A proline sits within a helix of the target, offering a small nonpolar surface for a binder to cover. The target is an RNA polymerase sigma-70 region 2 domain-containing protein from Telmatocola sphagniphila, and the binder is a 115-residue nanobody. Every structure here is computed, and every verdict on binding comes from a predicted score rather than a measurement.

Target sequence: MLIPMTVPVSIPVLSLEARQQAFVTILPLLETKARFALRDLASPHDREDAVAEVVALAWEHFRQSRPLPASRFIQQIPLFIATVRQRLSSCPV

Starting nanobody: QVQLQESGGGLVQAGGSLRLSCAASGSIVSEYSTTWYRQAPGKQREWVATMNDDEQKVYASSVEGRFTLSRDNAKNTVYLQMNSLKPEDTAVYYCNLFFGIDDYWGQGTQVTVSS

Predicted starting complex, target first:
Amino acid sequence: MLIPMTVPVSIPVLSLEARQQAFVTILPLLETKARFALRDLASPHDREDAVAEVVALAWEHFRQSRPLPASRFIQQIPLFIATVRQRLSSCPV
Amino acid sequence: QVQLQESGGGLVQAGGSLRLSCAASGSIVSEYSTTWYRQAPGKQREWVATMNDDEQKVYASSVEGRFTLSRDNAKNTVYLQMNSLKPEDTAVYYCNLFFGIDDYWGQGTQVTVSS
């Protein structure tokens, strides 16, 4: 069989899009929890930077792992926040 | 409804140790993330340490190596072991449990470290 299928089916693209869409559904909760927890930072700019870092860290875990039920992933939010806090306390910034 | 009781605080000499407990009713602590905060008089509340339901742990740099989180599932209790205590560790310590979208807080327990 030397004639390949010429019509591409973007099944991996649809799977990636489905994962991104699933992450978007939890994003408001993640941001809300991160902003509330990080309100003790004195600078609003540092707070928003830290929130963005929490989101980035969460996305890296979400996209690399097998999909978890949303309820299981939500349970990891405090650890993502704590990881960012530890980075802040370890770096003199 | 989930109810938390912190205990184990007290007065201790510098260099000493205390173990704080966070006991829960109405919930199973192994399903929660646990965070300890502390607040000294006139200061903002400070994050101390966090443990998730899988017992991964993260500590503030000011306490790392001295404080240890652990959990006893049979007693439904989370512990904060505090060693090599310093006067700057003096504060009210608060336990927070997180499950779903809800946070639950205890009333706090006083830790006083004298020179």

Numbering runs sequentially along each chain, with no antibody scheme, making that proline the target's Pro78. Each mutant is built on and compared with the template, the best design so far.

## Val58His

The binder's Val58, in CDR2, rests against the target's Leu79, Ala82 and Gln86. With histidine there, predicted binding is weaker. His58 adds hydrogen bonds to target Thr83 and Gln86, but binder Tyr59 loses its backbone bond to Gln86. A compact nonpolar side chain may fit this spot better.

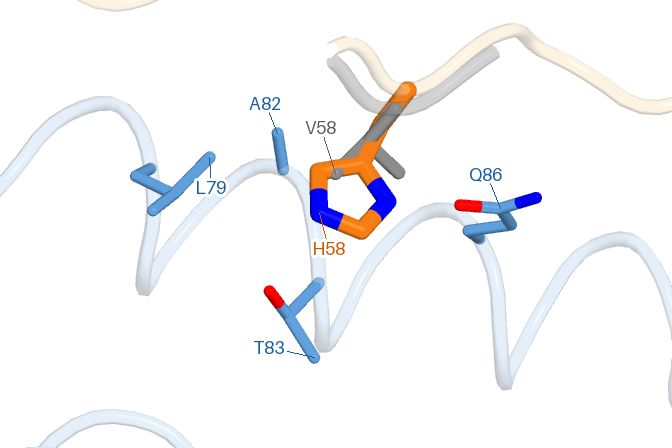
Val58His, with the old side chain gray, the new one orange, and target Leu79, Ala82, Thr83 and Gln86 blue. Throughout, dashed lines are the polar contacts of just the one model drawn; the discussion ignores those that don't recur across predictions.

## Ile101Pro

In CDR3, Ile101 touches the target's Leu29 and hydrogen-bonds through its backbone to Lys33. Proline scores above the template and is carried forward. Both contacts persist, and binder Gly100 gains a backbone hydrogen bond to target Gln75. Proline's ring restricts the backbone, plausibly holding the loop in a useful shape.

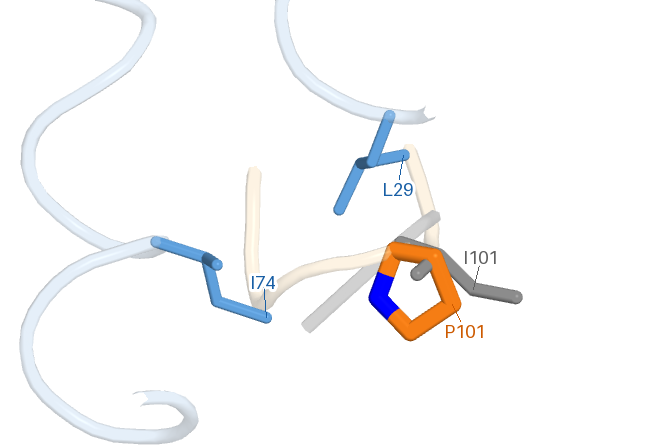
Ile101Pro beside target Leu29 and Ile74.

## Phe98Met

Phe98, also in CDR3, lies against the target's Lys33, Gln75 and Pro78. Methionine is predicted to be very damaging. It reaches the same residues plus Ile74, but the bond from binder Gly100 to target Gln75 disappears. A flexible chain probably cannot stand in for a broad, flat ring.

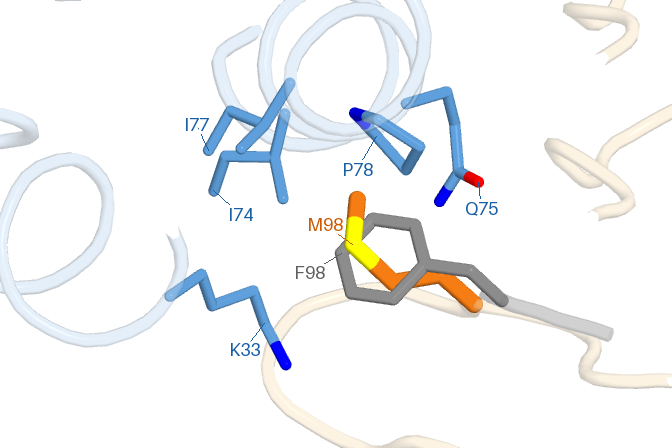
Phe98Met among target Lys33, Ile74, Gln75 and Pro78.

## Gly100Ser

The binder's Gly100 meets target Gln75 through its backbone. The serine mutant is inferior by the score. It keeps that bond and touches target Ile74, while binder Pro101 comes off target Leu29, suggesting that the added side chain nudges the loop.

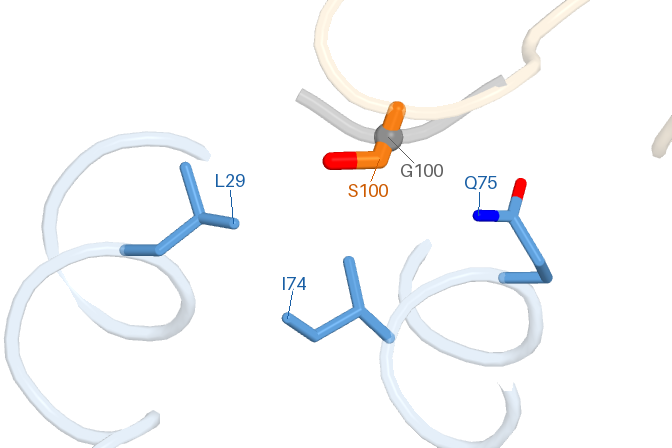
Gly100Ser with target Leu29, Ile74 and Gln75.

## Thr50Asp

Thr50 in CDR2 sits on the target's Pro78 and Ala82. Aspartate scores far below the template, and the complex cannot be modelled reliably. The likely cost is burying a charge against nonpolar side chains.

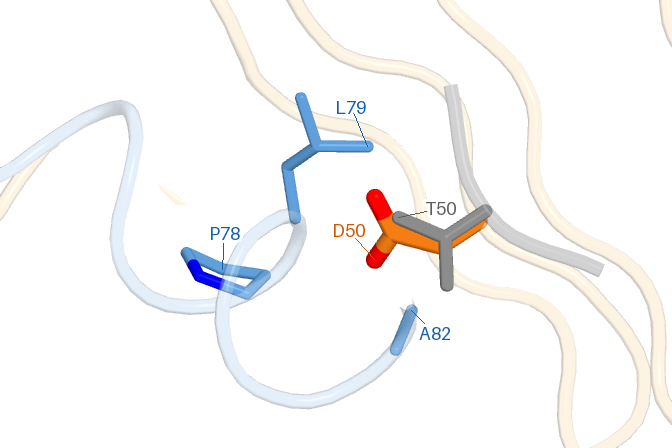
Thr50Asp facing target Pro78, Leu79 and Ala82.

## Val58Met + Pro101Tyr

Binder Val58 contacts the target's Leu79, Ala82 and Gln86, while binder Pro101 meets Leu29 and Lys33. Replacing both makes predicted binding much weaker. Met58 adds target Thr83 and binder Glu64 bonds to Gln86, but CDR3 loses its backbone bonds to target Lys33 and Gln75. Loop shape may be involved, though neither change can be blamed separately.

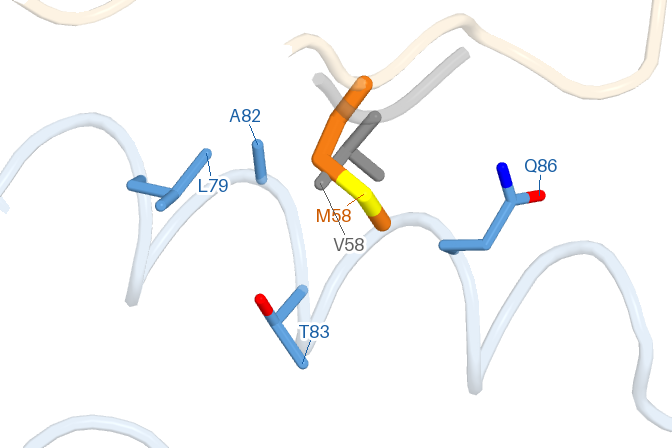
Val58Met near target Leu79, Ala82, Thr83 and Gln86.

## Tyr59Asn

Tyr59 in CDR2 makes a backbone hydrogen bond to target Gln86. Asparagine is predicted to be tolerated, with no clear gain, so the template stays. The bond survives, as expected when the side chain takes no part in it.

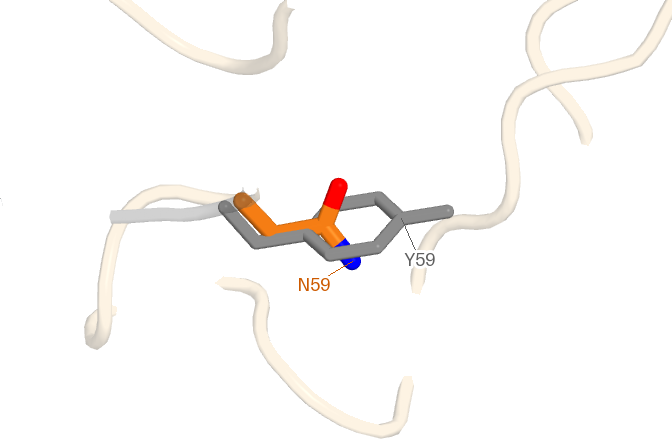
Tyr59Asn, with no target residue near enough to draw.

## Thr50Met

This change puts methionine in place of the binder threonine on target Pro78 and Ala82. The mutant is superior by the score and becomes the template. Met50 also covers target Leu79, and a longer hydrophobic chain likely suits this nonpolar patch.

Contacts change elsewhere too. Binder Ser33 and Asn52 lose hydrogen bonds to target Gln75 and Gln76. In the framework, Tyr37 meets target Phe36, Gln44 bonds to target Arg39, and Glu46 approaches the like-charged target Asp40.

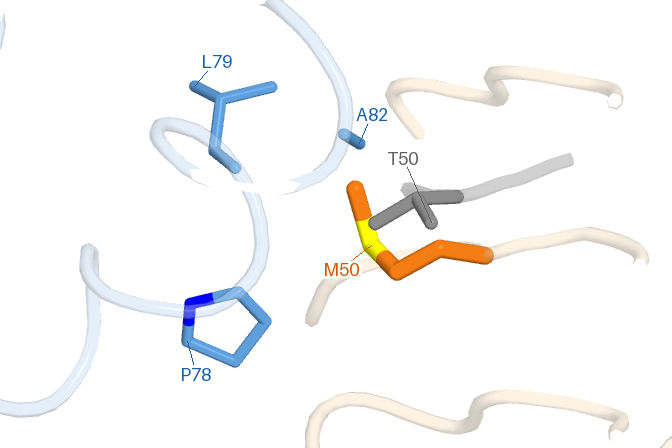
Thr50Met against target Pro78, Leu79 and Ala82.

## Phe98Met with Met50 in place

Binder Phe98 now touches the target's Lys33, Ile74, Gln75 and Pro78, with a backbone bond to Gln75. Methionine scores below this template. It keeps the bond but stops packing against Ile74 and Gln75. New backbone bonds from binder Glu31 and Pro101 apparently do not make up for the ring.

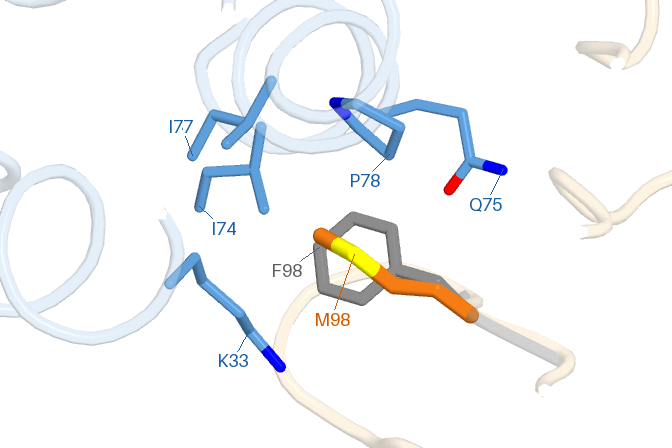
Phe98Met with target Lys33, Ile74, Gln75 and Pro78.

## Tyr59Leu

In the current template, binder Tyr59 has no lasting contact with the target. Leucine scores about level and is not kept. It makes no steady contact either, which may explain the indifference.

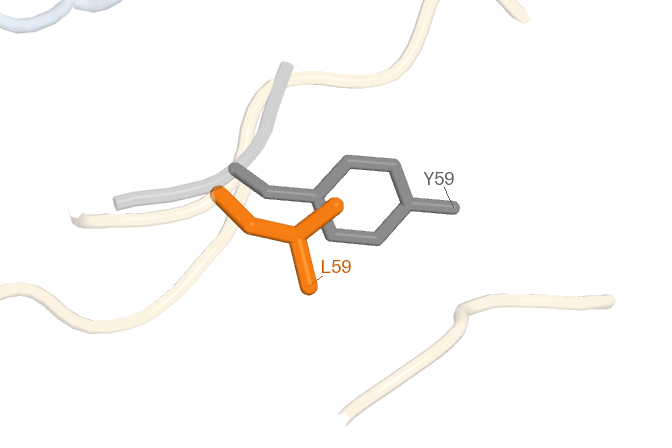
Tyr59Leu, with no target residue in drawing range.

## Tyr59Leu + Phe98Met

Here the non-contacting Tyr59 changes together with Phe98, the binder's ring on target Lys33, Ile74, Gln75 and Pro78. Predicted binding is weaker. Leu59 stays clear of the target, while Met98 trades packing on Gln75 for Ile77. The single mutants point to Phe98Met as the cause.

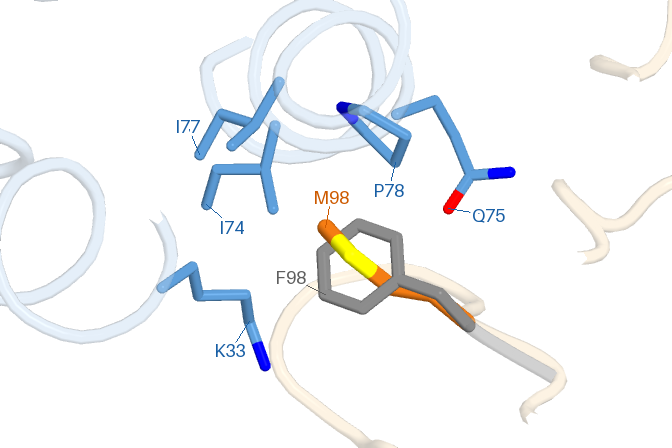
Phe98Met beside target Lys33, Ile74, Ile77 and Pro78.

## Asp54Glu + Phe98Met

Asp54 in CDR2 has no steady partner, whereas Phe98 spans target Lys33, Ile74, Gln75 and Pro78. The pair is inferior by the score. Glu54 forms a salt bridge with target Arg72, but Met98 lets go of target Ile74 and Gln75, and binder Gln44 loses its bond to Arg39. Any benefit from the bridge seems too small to offset the missing ring.

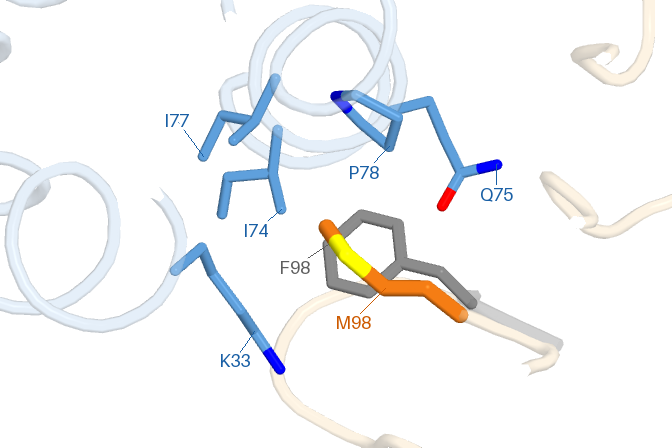
Phe98Met near target Lys33, Gln75, Ile77 and Pro78.

## Phe98His

Histidine offers a different ring where binder Phe98 meets target Lys33, Ile74, Gln75 and Pro78. It scores far below the template. No dependable binding arrangement emerges, so one can only infer that this ring is too small or too polar.

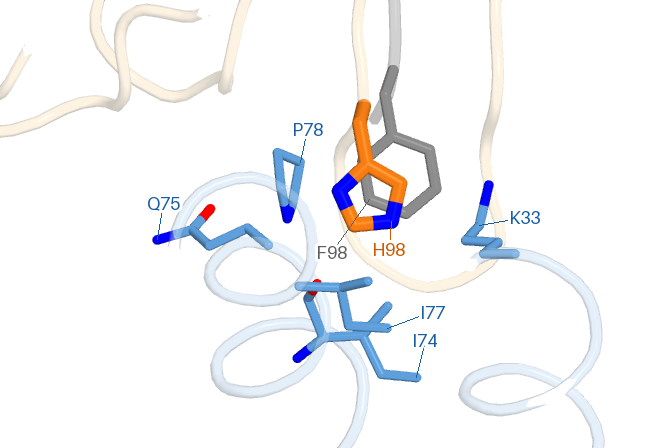
Phe98His among target Lys33, Ile74, Gln75 and Pro78.

## Pro101Ile

Binder Pro101, which touches target Leu29, reverts to isoleucine. The reversal is predicted to be highly damaging. Ile101 still reaches Leu29 and binder Ser61 gains bonds to target Ser89, but the framework loses target Phe36 and Arg39. Proline's rigidity may influence how the whole nanobody sits.

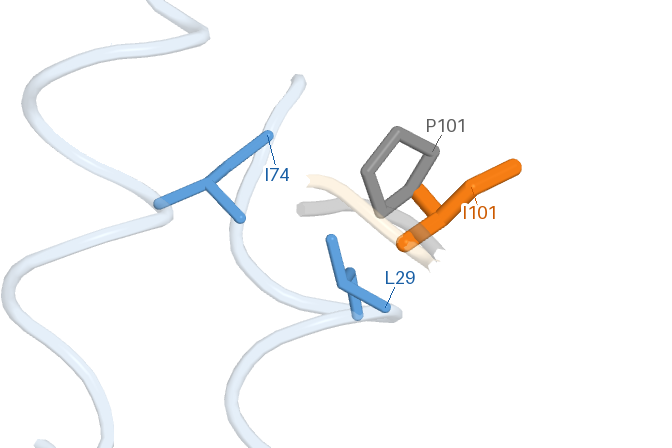
Pro101Ile next to target Leu29 and Ile74.

## Val29Ile + Tyr59Leu

Neither the binder's Val29, in CDR1, nor its Tyr59 is in steady contact with the target. Together the changes are predicted to be advantageous, and both enter the template. The new side chains also stay off the interface. Binder Pro101 takes over target Ile74 from Phe98, which also loses its bond to Gln75, and binder Asp103 settles against target Lys33.

Since Tyr59Leu alone is neutral, Val29Ile seems to matter, by itself or with Leu59. The contacts do not show how.

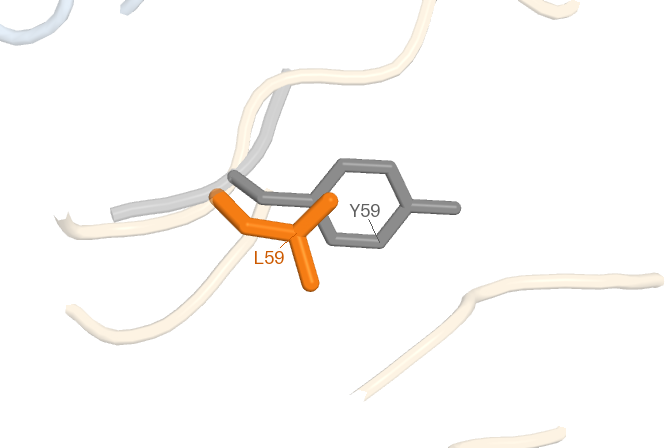
Tyr59Leu, with no target residue close enough to show.

## Phe98Asp

The binder's Phe98 now rests on target Lys33 and Pro78. With aspartate, predicted binding is far weaker. Asp98 forms a salt bridge with Lys33, but the nanobody shifts and its Tyr37 leaves target Phe36 and Ala37. Pairing charges appears a poor trade for nonpolar coverage here.

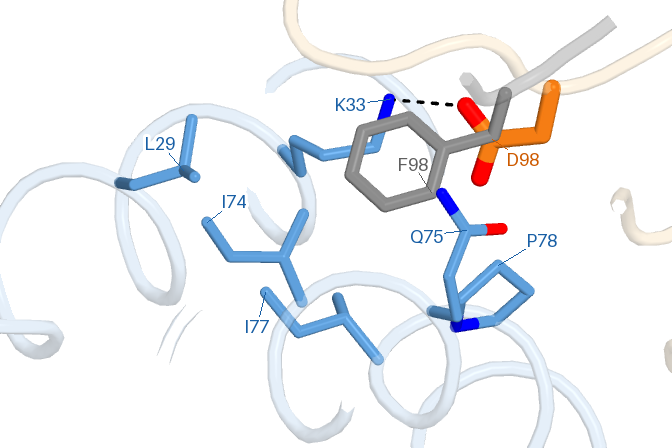
Phe98Asp with target Leu29, Lys33, Ile74 and Pro78.

## Met50Thr

Binder Met50, lying across target Pro78, Leu79 and Ala82, returns to threonine. This mutant scores below the template. Thr50 touches the same residues, and the hydrogen bonds to target Gln75 and Gln76 from binder Ser33 and Asn52 return, but binder Tyr37 loses target Phe36 and Ala37. Methionine's value may lie partly in seating the framework.

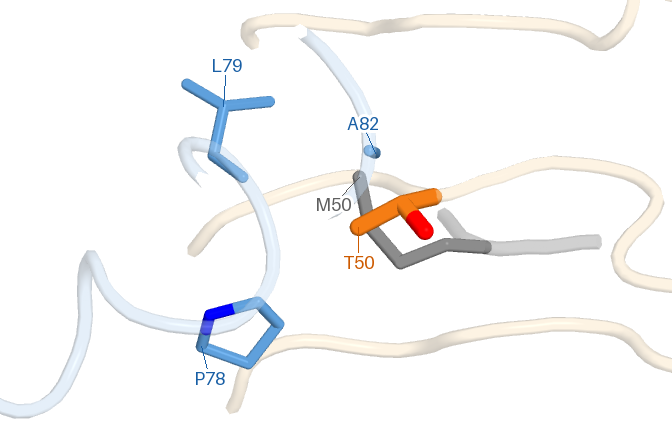
Met50Thr over target Pro78, Leu79 and Ala82.

## Phe98Ile

Isoleucine replaces the binder's ring on target Lys33 and Pro78. The result is far inferior by the score. Ile98 keeps both partners, yet binder Pro101 loses target Leu29 and Ile74. Hydrophobicity alone seems insufficient, and the ring's shape may support the rest of CDR3.

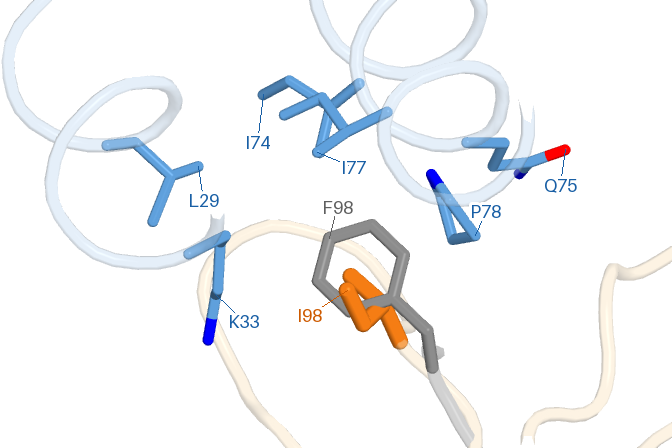
Phe98Ile amid target Leu29, Lys33, Ile74 and Pro78.

## Tyr32Leu + Asn52Arg

Tyr32 in CDR1 leans on target Gln75, and Asn52 in CDR2 only grazes target Leu79. The double mutant scores far below the template. Its placement on the target is too uncertain to interpret, and the effects of removing a ring and adding a bulky charge cannot be separated.

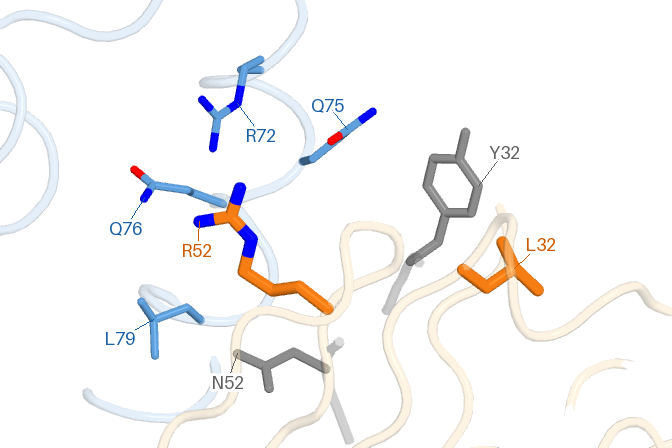
Tyr32Leu + Asn52Arg with target Arg72, Gln75, Gln76 and Leu79.

## What the predictions favor

The best design carries Val29Ile + Thr50Met + Tyr59Leu + Ile101Pro. It scores far above the starting nanobody, and its interface is modelled with confidence.

Final sequence: QVQLQESGGGLVQAGGSLRLSCAASGSIISEYSTTWYRQAPGKQREWVAMMNDDEQKVLASSVEGRFTLSRDNAKNTVYLQMNSLKPEDTAVYYCNLFFGPDDYWGQGTQVTVSS

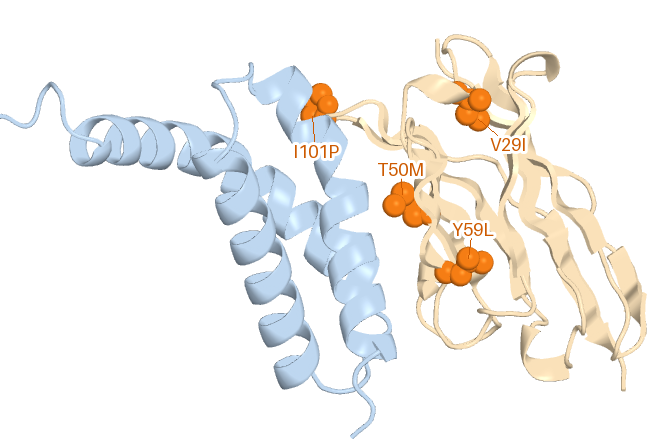
The final complex, with the target pale blue, the binder pale orange, and side chains that differ from the start as orange spheres.

The predictions favor nonpolar cover for the target helix around Pro78. On the binder, that means phenylalanine at 98 against target Lys33 and Pro78, methionine at 50 across Pro78, Leu79 and Ala82, and a compact valine at 58. In CDR3, they favor Gly100, whose backbone bonds to target Gln75, followed by a rigid Pro101 on target Leu29 and Ile74.

The framework extends this interface, with Tyr37 and Trp105 on target Phe36, Gln44 on target Arg39, and Trp47 on target Ala82 and Arg85. Binder position 59 tolerates both replacements tried, and isoleucine at 29 is favored alongside Leu59.

The changes to avoid, by these predictions, are aspartate at binder position 50, any tested substitute for Phe98, Gly100 or Pro101, and the Tyr32Leu + Asn52Arg pair. An added hydrogen bond or salt bridge is not favored when it comes at the cost of well-fitted nonpolar packing.